# Designing a minibinder against hPLIC-2

The surface this binder covers on the human ubiquitin-like protein hPLIC-2 is a patch of β-strands and their adjoining loops, with nonpolar side chains bordered by lysines. The binder is a helical protein of 77 residues.

Target sequence: MAENGESSGPPRPSRGPAAAQGSAAAPAEPKIIKVTVKTPKEKEEFAVPENSSVQQFKEAISKRFKSQTDQLVLIFAGKILKDQDTLIQHGIHDGLTVHLVIKRDPNSSSVDKYAAALEHHHHHH

Starting binder: MDDEELEEIYEYLVDPYEEYKDDEPLWKKFVKALYIIFILGSDDDDVDISDEELEKFIKQITSKLKELLKKKKKKKK

Backbone model:
């Protein structure tokens, strides 16, 4: 019965702790994409997480352009992007360009601008 | 609308015109977006605009841009 091989053979199952593959199974780091934001005067490349919201993207833009986020309107593929949307929703991938309109007059309720338009086309009253 | 607003709109249109002039559906969408932003004062493209009104605006804007581009090319001998 020649069973006297050294005990160092295959009966050593206790190799270190079964560290699952220490791959970052819960990465807080999504892929970063580079998106170009273009205005008539300038263009800037932004590196943002691919899962960014439009609001988050506008916040990054506002810091770079020194504007308020409510002044910023983003246009991609001819569509105005809404704050609650995501870049992925609109198909914005790495290397694409988004057009930016910066409103100098956040006139969603500007009475003076409305009154001026009425004067220009005024009758009645 | 006054000339001041139109001039600002034209500034935003120069580059997209060169990019989109051969893709008329995309050009129209972009011009519509600017109309909503500058003329209607909104940032939401859920606004109803008649196709006739929008087409009239697109024609006006496109015609003006073509004039500006022709001026850059000045008559040659």
């Amino acid at each position: 019965m020649a069973e006297n091989g050294e005990s160092s053979g295959p009966p050593r199952p206790s190799r270190g702790p079964a560290a699952a593959q220490g791959s970052a199974a819960a990465p807080a780091e999504p892929k970063i994409i580079k998106v170009t934001v273009k205005t008539p005067k300038e263009k800037e490349e932004f590196a943002v997480p691919e899962n960014s919201s439009v609001q988050q993207f506008k916040e990054a833009i506002s810091k770079r352009f020194k504007s308020q986020t409510d002044q910023l309107v983003l246009i991609f593929a001819g569509k105005i992007l809404k704050d609650q949307d995501t870049l992925i929703q609109h198909g914005i991938h790495d290397g694409l360009t988004v057009h930016l309109v910066i409103k100098r007059d956040p006139n969603s309720s500007s009475v003076d601008k409305y009154a001026a338009a009425l004067e220009h086309h005024h009758h009645h009253h | 609308m006054d000339d001041e607003e139109l001039e600002e709109i034209y500034e935003y249109l120069v580059d997209p015109y060169e990019e989109y002039k051969d893709d008329e559906p995309l050009w129209k969408k972009f011009v519509k977006a600017l109309y909503i932003i500058f003329i209607l004062g909104s940032d939401d493209d859920d606004v109803d605009i008649s196709d006739e009104e929008l087409e009239k605006f697109i024609k006006q804007i496109t015609s003006k841009l073509k004039e500006l581009l022709k001026k850059k090319k000045k008559k040659k001998k």

Every structure and outcome here is a model's prediction, untested by experiment.

At the start, binder helix 1 lies along the target's Lys38, Pro40, His99 and Val101. Helix 2 covers the target's Val73, Ile75, Ile80 and Val101, and the acidic loop after it reaches the target's Lys82. Each trial makes swaps in the current lead, initially the starting binder, and is judged against it.

## Trial 1: Y12K/I37V/D43S

With Y12K/I37V/D43S, computed binding goes down sharply. The model cannot place this variant reliably, so only the old contacts offer clues. Binder Tyr12 rests against the target's Pro40 and Val101 and hydrogen-bonds to the Ile102 backbone, while binder Ile37 reaches across the nonpolar patch. Losing the ring or shortening the isoleucine could each be costly.

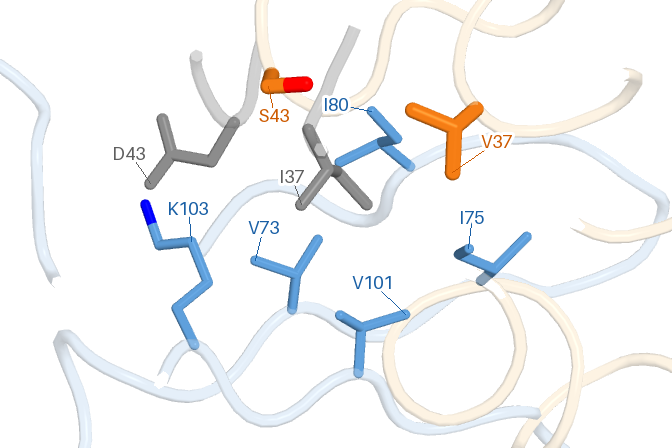
I37V and D43S, overlaid on the earlier pose near target Val73, Ile75, Ile80 and Val101, with old side chains gray, new ones orange and target residues blue. The close-ups each come from a single predicted structure, whose polar contacts are dashed; the text counts only contacts that most of the models share.

## Trial 2: E5L/Y12W/L26W

E5L/Y12W/L26W sends computed binding far down. Binder Trp12 spreads onto the target's Thr39 and Leu100 but loses the hydrogen bond to Ile102. Binder Trp26 keeps the contact with target Ala77, and Leu5 makes none. The pose shifts, and binder Tyr20 loses its hydrogen bond to target His99. Larger rings may simply fit less well.

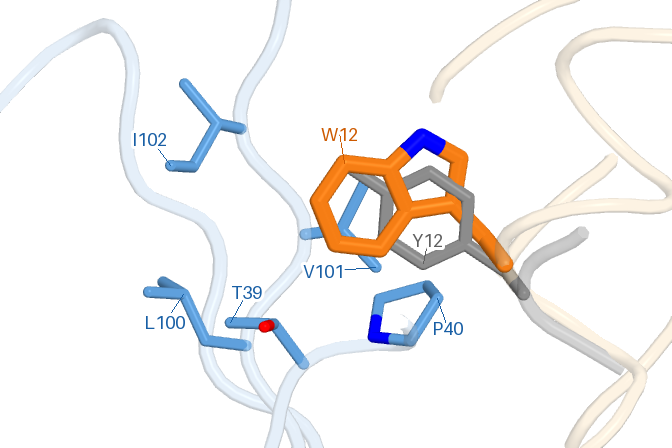
Y12W beside target Thr39, Pro40, Leu100, Val101 and Ile102.

## Trial 3: D2R/E11R/D45P

Computed binding goes up with D2R/E11R/D45P, and this variant becomes the current lead. Binder Pro45 trades a hydrogen bond to the target's Ile80 backbone for packing against both Ile80 and Lys82, although binder Asp44 loses its salt bridge to that lysine. Proline may help by stiffening the loop. Binder Arg11 still meets target Pro40, and Arg2 makes no lasting contact.

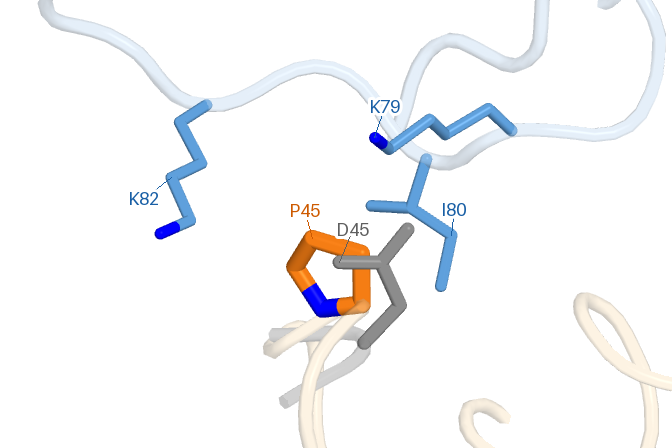
D45P beside target Lys79, Ile80 and Lys82.

## Trial 4: L34A/I36F/P45E

L34A/I36F/P45E brings computed binding down. Binder Ala34 loses a faint contact, Phe36 only grazes target Ile80, and Glu45 no longer lies against target Lys82. In the shifted pose, binder Asp46 loses its salt bridge to Lys82 while binder Glu8 gains one to target Arg104. A looser hold around Ile80 and Lys82 is a plausible cause.

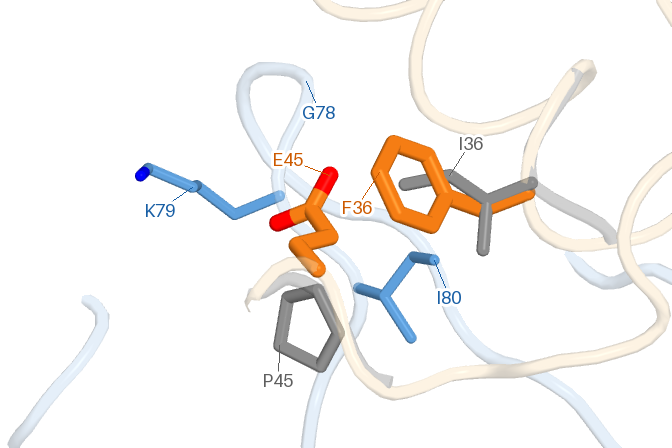
P45E and I36F near target Gly78, Lys79 and Ile80.

## Trial 5: Y12V/P16A/F30V

After Y12V/P16A/F30V, computed binding goes down steeply. Binder Val12 only brushes the target, Ala16 loses target His99, and Val30 keeps target Gly78 but cannot reach Ile75 or His99. The pose moves, and binder Glu19 loses its salt bridge to target Lys38. The smaller side chains probably leave the interface underfilled.

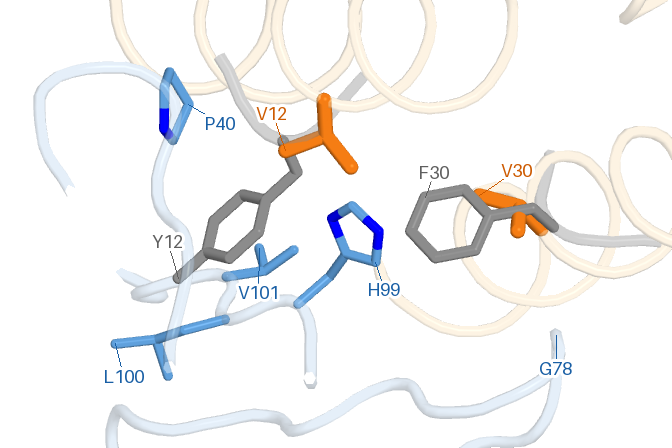
Y12V and F30V with target Pro40, Gly78, His99, Leu100 and Val101.

## Trial 6: K29R/L34I/D44A

K29R/L34I/D44A takes computed binding a long way down, leaving no trustworthy pose. In the current lead, binder Lys29 lies against target Gly78, while binder Leu34 and Asp44 make only glancing contacts. These modest roles do not explain so large a loss.

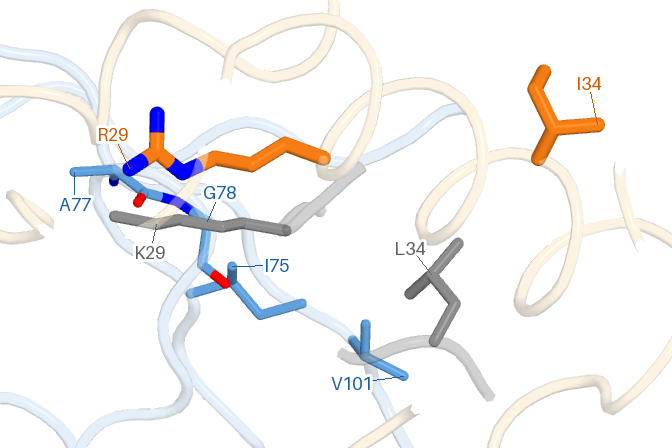
L34I and K29R, overlaid on the earlier pose near target Ile75, Ala77, Gly78 and Val101.

## Trial 7: E19T/Y20N/D46Y

For E19T/Y20N/D46Y, computed binding goes down heavily, and the binder's placement is uncertain. The swaps remove the acids that pair with the target's Lys38 and Lys82, along with the side chains that hydrogen-bond to its His99. Polar contacts at the rim therefore seem important, though their separate contributions are unknown.

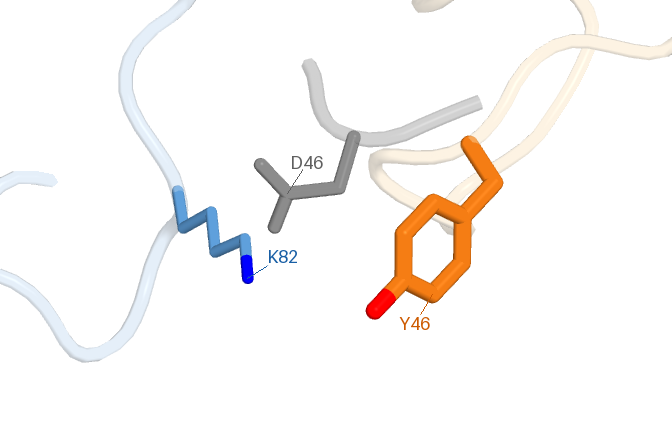
D46Y, overlaid on the earlier pose beside target Lys82.

## Trial 8: R11E/K29R/K74A

Computed binding holds about level with R11E/K29R/K74A, so the current lead stays. Binder Arg29 adds a hydrogen bond to the target's Ala77 backbone in a shifted pose, without evident benefit. Binder Glu11 meets target Pro40 as arginine does, and Ala74 makes no contact. This suggests that E11R contributes little to the gain in trial 3.

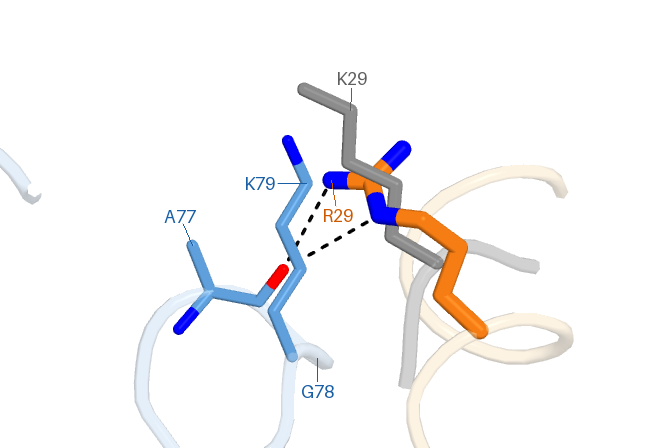
K29R beside target Ala77, Gly78 and Lys79.

## Trial 9: Y12W/D43L/P45Q

Y12W/D43L/P45Q drives computed binding far down. Binder Trp12 again covers more surface but lacks the hydrogen bond to target Ile102. Binder Leu43 adds contact with target Ile80, and Gln45 hydrogen-bonds to the target's Gly78 backbone. However, the pose shifts and binder Asp46 parts from target Lys82. The new contacts apparently cannot replace those lost.

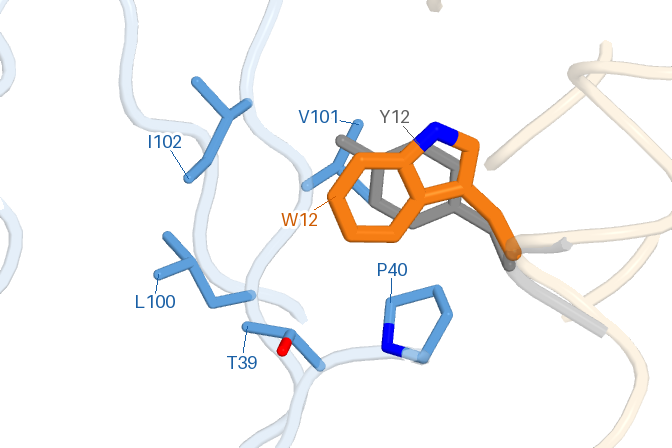
Y12W with target Thr39, Pro40, Leu100, Val101 and Ile102.

## Trial 10: Y12E/I37W/K72H

With Y12E/I37W/K72H, computed binding goes down drastically and no dependable pose emerges. Binder Glu12 puts a charge where a ring meets nonpolar surface, and Trp37 may be too bulky for the space between the target's Val73, Ile75 and Ile80. Binder position 72 has no lasting contact to lose.

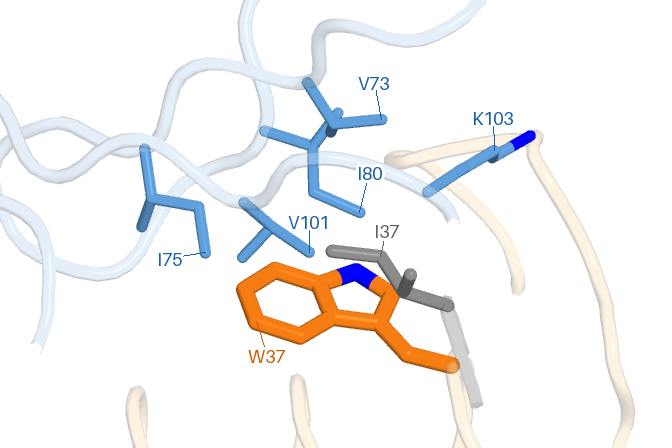
I37W, overlaid on the earlier pose among target Val73, Ile75, Ile80, Val101 and Lys103.

## Trial 11: R11K/L34V/K75R

R11K/L34V/K75R leaves computed binding essentially unchanged, and is not kept. Binder Lys11 maintains the contact with target Pro40, probably through its hydrocarbon stem. Binder Val34 gives up only a light touch on the target's Ile75 and Val101, and binder position 75 stays out of the interface.

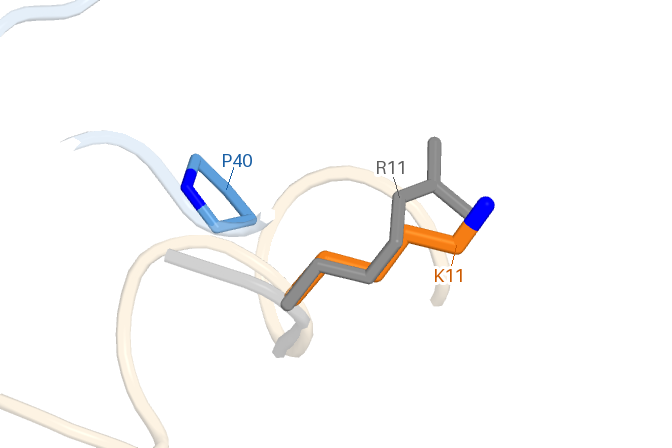
R11K beside target Pro40.

## Trial 12: E7I/R11I/K72E

E7I/R11I/K72E makes little difference to computed binding, and the current lead stands. Binder Ile11 keeps target Pro40 and adds Tyr114 and Leu118, while binder Ile7 meets target Ala115. These new partners lie in the tail just before the histidine tag, which may be too mobile to offer useful grip. Binder Glu72 makes no contact.

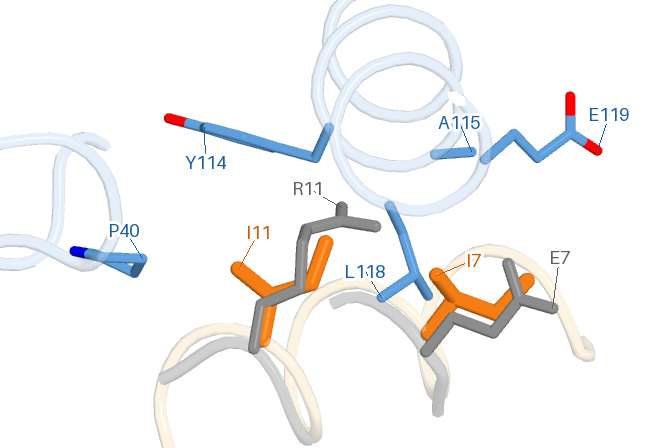
R11I and E7I with target Pro40, Tyr114, Ala115, Leu118 and Glu119.

## Trial 13: Y12L/F30S/A33E

Computed binding goes down sharply with Y12L/F30S/A33E, and the model finds no convincing placement. The binder loses the rings of Tyr12 and Phe30, and gains a carboxylate where its small Ala33 sits against the target's Ile75 and Ile80. Lost packing and a buried charge could both contribute.

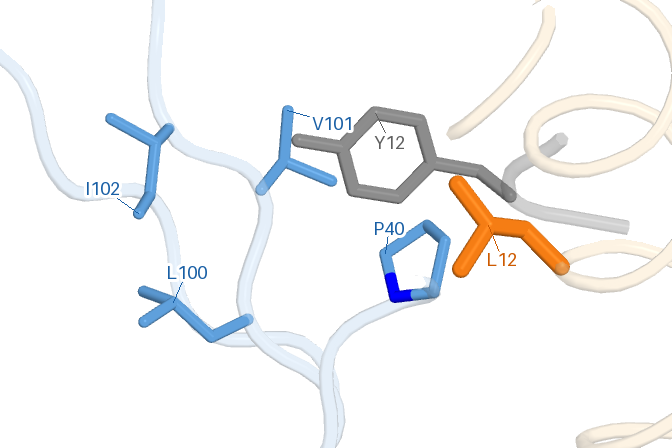
Y12L, overlaid on the earlier pose near target Pro40, Leu100, Val101 and Ile102.

## Trial 14: K29T/F30L/I37L

Under K29T/F30L/I37L, computed binding goes far down. Binder Leu37 retains the target's Val73 and Val101 but loses Ile75, Ile80 and Lys103. Binder Leu30 loses target Gly78, which Thr29 still touches. As the pose shifts, binder Asp43 pairs with target Lys103 and binder Glu19 loses its hydrogen bond to His99. Shape seems to matter here as well as hydrophobicity.

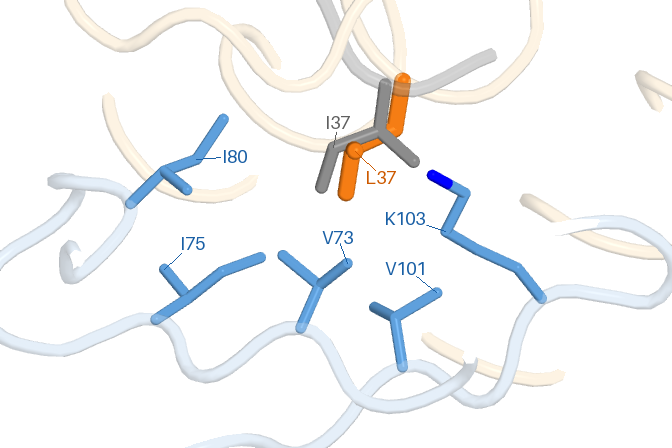
I37L among target Val73, Ile75, Ile80, Val101 and Lys103.

## Trial 15: D15V/A33S/L34I

D15V/A33S/L34I moves computed binding up, making this variant the current lead. Binder Ser33 keeps alanine's fit against the target's Ile75 and Ile80 and adds a hydrogen bond to the Gly78 backbone. Binder Val15 and Ile34 touch the target only lightly. The small hydroxyl is an appealing explanation, but no variant isolates it.

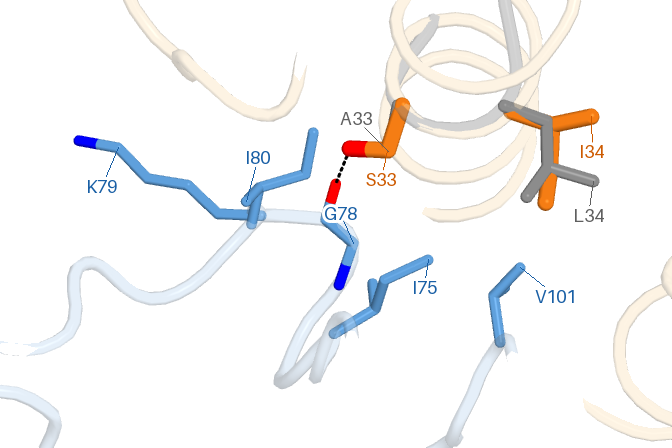
A33S and L34I near target Ile75, Gly78, Lys79, Ile80 and Val101.

## Trial 16: E19D/K32R/S63P

With E19D/K32R/S63P, computed binding goes down. Binder Asp19 keeps the salt bridge to target Lys38 but loses the hydrogen bond to His99, despite added packing by binder Val15 and Tyr20 nearby. Neither of the other swaps contacts the target, although Pro63 could disturb binder helix 3.

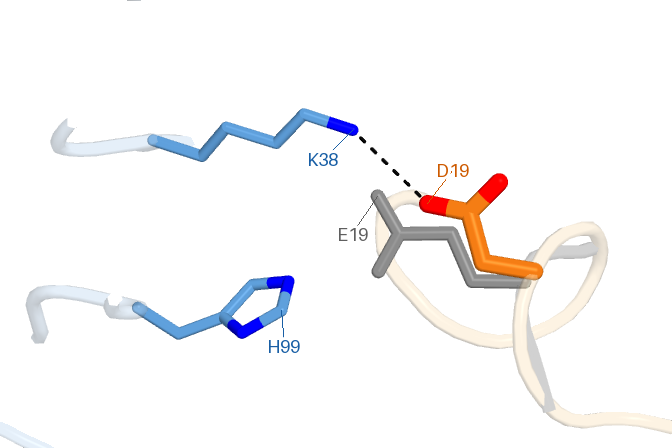
E19D beside target Lys38 and His99.

## Trial 17: E19D/I49V/T62V

E19D/I49V/T62V also sends computed binding down. Binder Asp19 again reaches target Lys38 but misses His99, and binder Tyr20 gains packing against that histidine as Pro16 loses it. The two valines lie outside the interface. The same result with different accompanying swaps suggests that glutamate's extra methylene is needed to reach both partners.

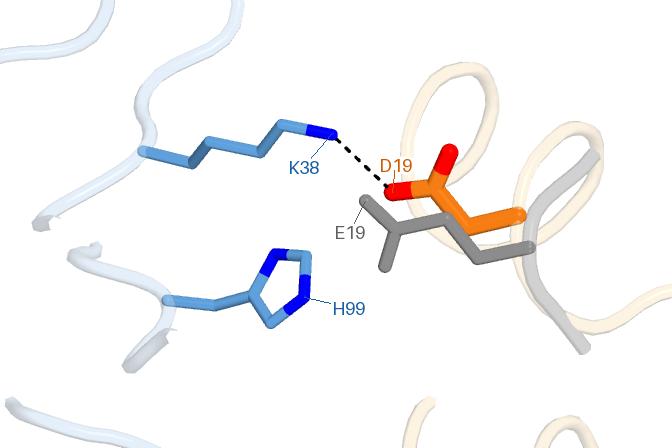
E19D with target Lys38 and His99.

## Trial 18: Y12D/V15L/I37L

Computed binding goes down steeply with Y12D/V15L/I37L. Binder Asp12 keeps only target Pro40, which Leu15 now also meets as Arg11 lets go. Binder Leu37 holds the target's Val73 and Ile80 but loses Ile75, Val101 and Lys103, and binder Ser33 also leaves Ile75. Both helices appear to lose their hold on the nonpolar patch.

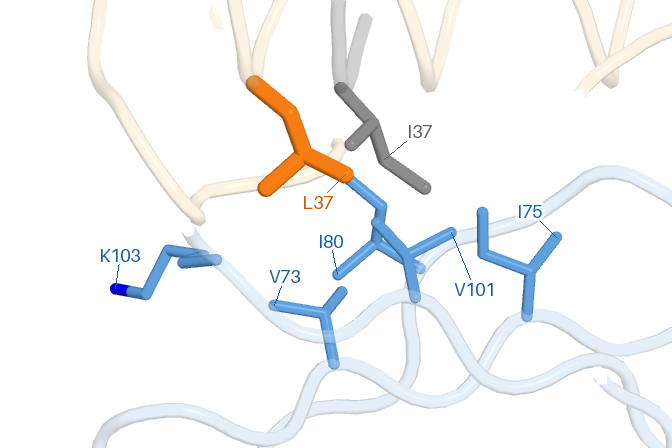
I37L with target Val73, Ile75, Ile80, Val101 and Lys103.

## The final design

The best design overall comes from trial 15 and carries D2R/E11R/D15V/A33S/L34I/D45P. Its computed binding is up from the start, and its interface is predicted with confidence.

Final binder: MRDEELEEIYRYLVVPYEEYKDDEPLWKKFVKSIYIIFILGSDDPDVDISDEELEKFIKQITSKLKELLKKKKKKKK

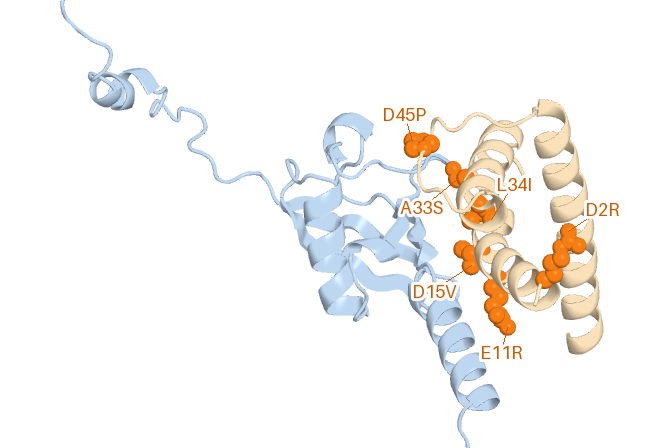
The final complex, with the target pale blue, the binder pale orange and side chains that differ from the start as orange spheres.

## What this target wants

The predictions favor a closely fitted nonpolar core. Binder Tyr12 supplies a ring against the target's Pro40 and Val101 and a hydrogen bond to Ile102. Binder Phe30 spans the target's Ile75, Gly78 and His99, and binder Ile37 fills the patch around Val73, Ile75, Ile80 and Val101. Every variant that replaces one of these residues shows a large predicted loss, though always alongside other swaps.

Around that core, the predictions favor a small residue at binder position 33, where serine can bond to the target's Gly78 backbone. They also favor glutamate at binder position 19 to reach Lys38 and His99, and a binder loop with Pro45 against Ile80 and Asp46 paired with Lys82. Binder position 11 tolerates acidic, basic and nonpolar side chains.

The changes to avoid, on this computed evidence, are resizing or reshaping the core side chains, putting charge against the nonpolar patch, and shortening or removing the acids that meet Lys38 and Lys82. Extra contact with the target's tail brings no predicted gain.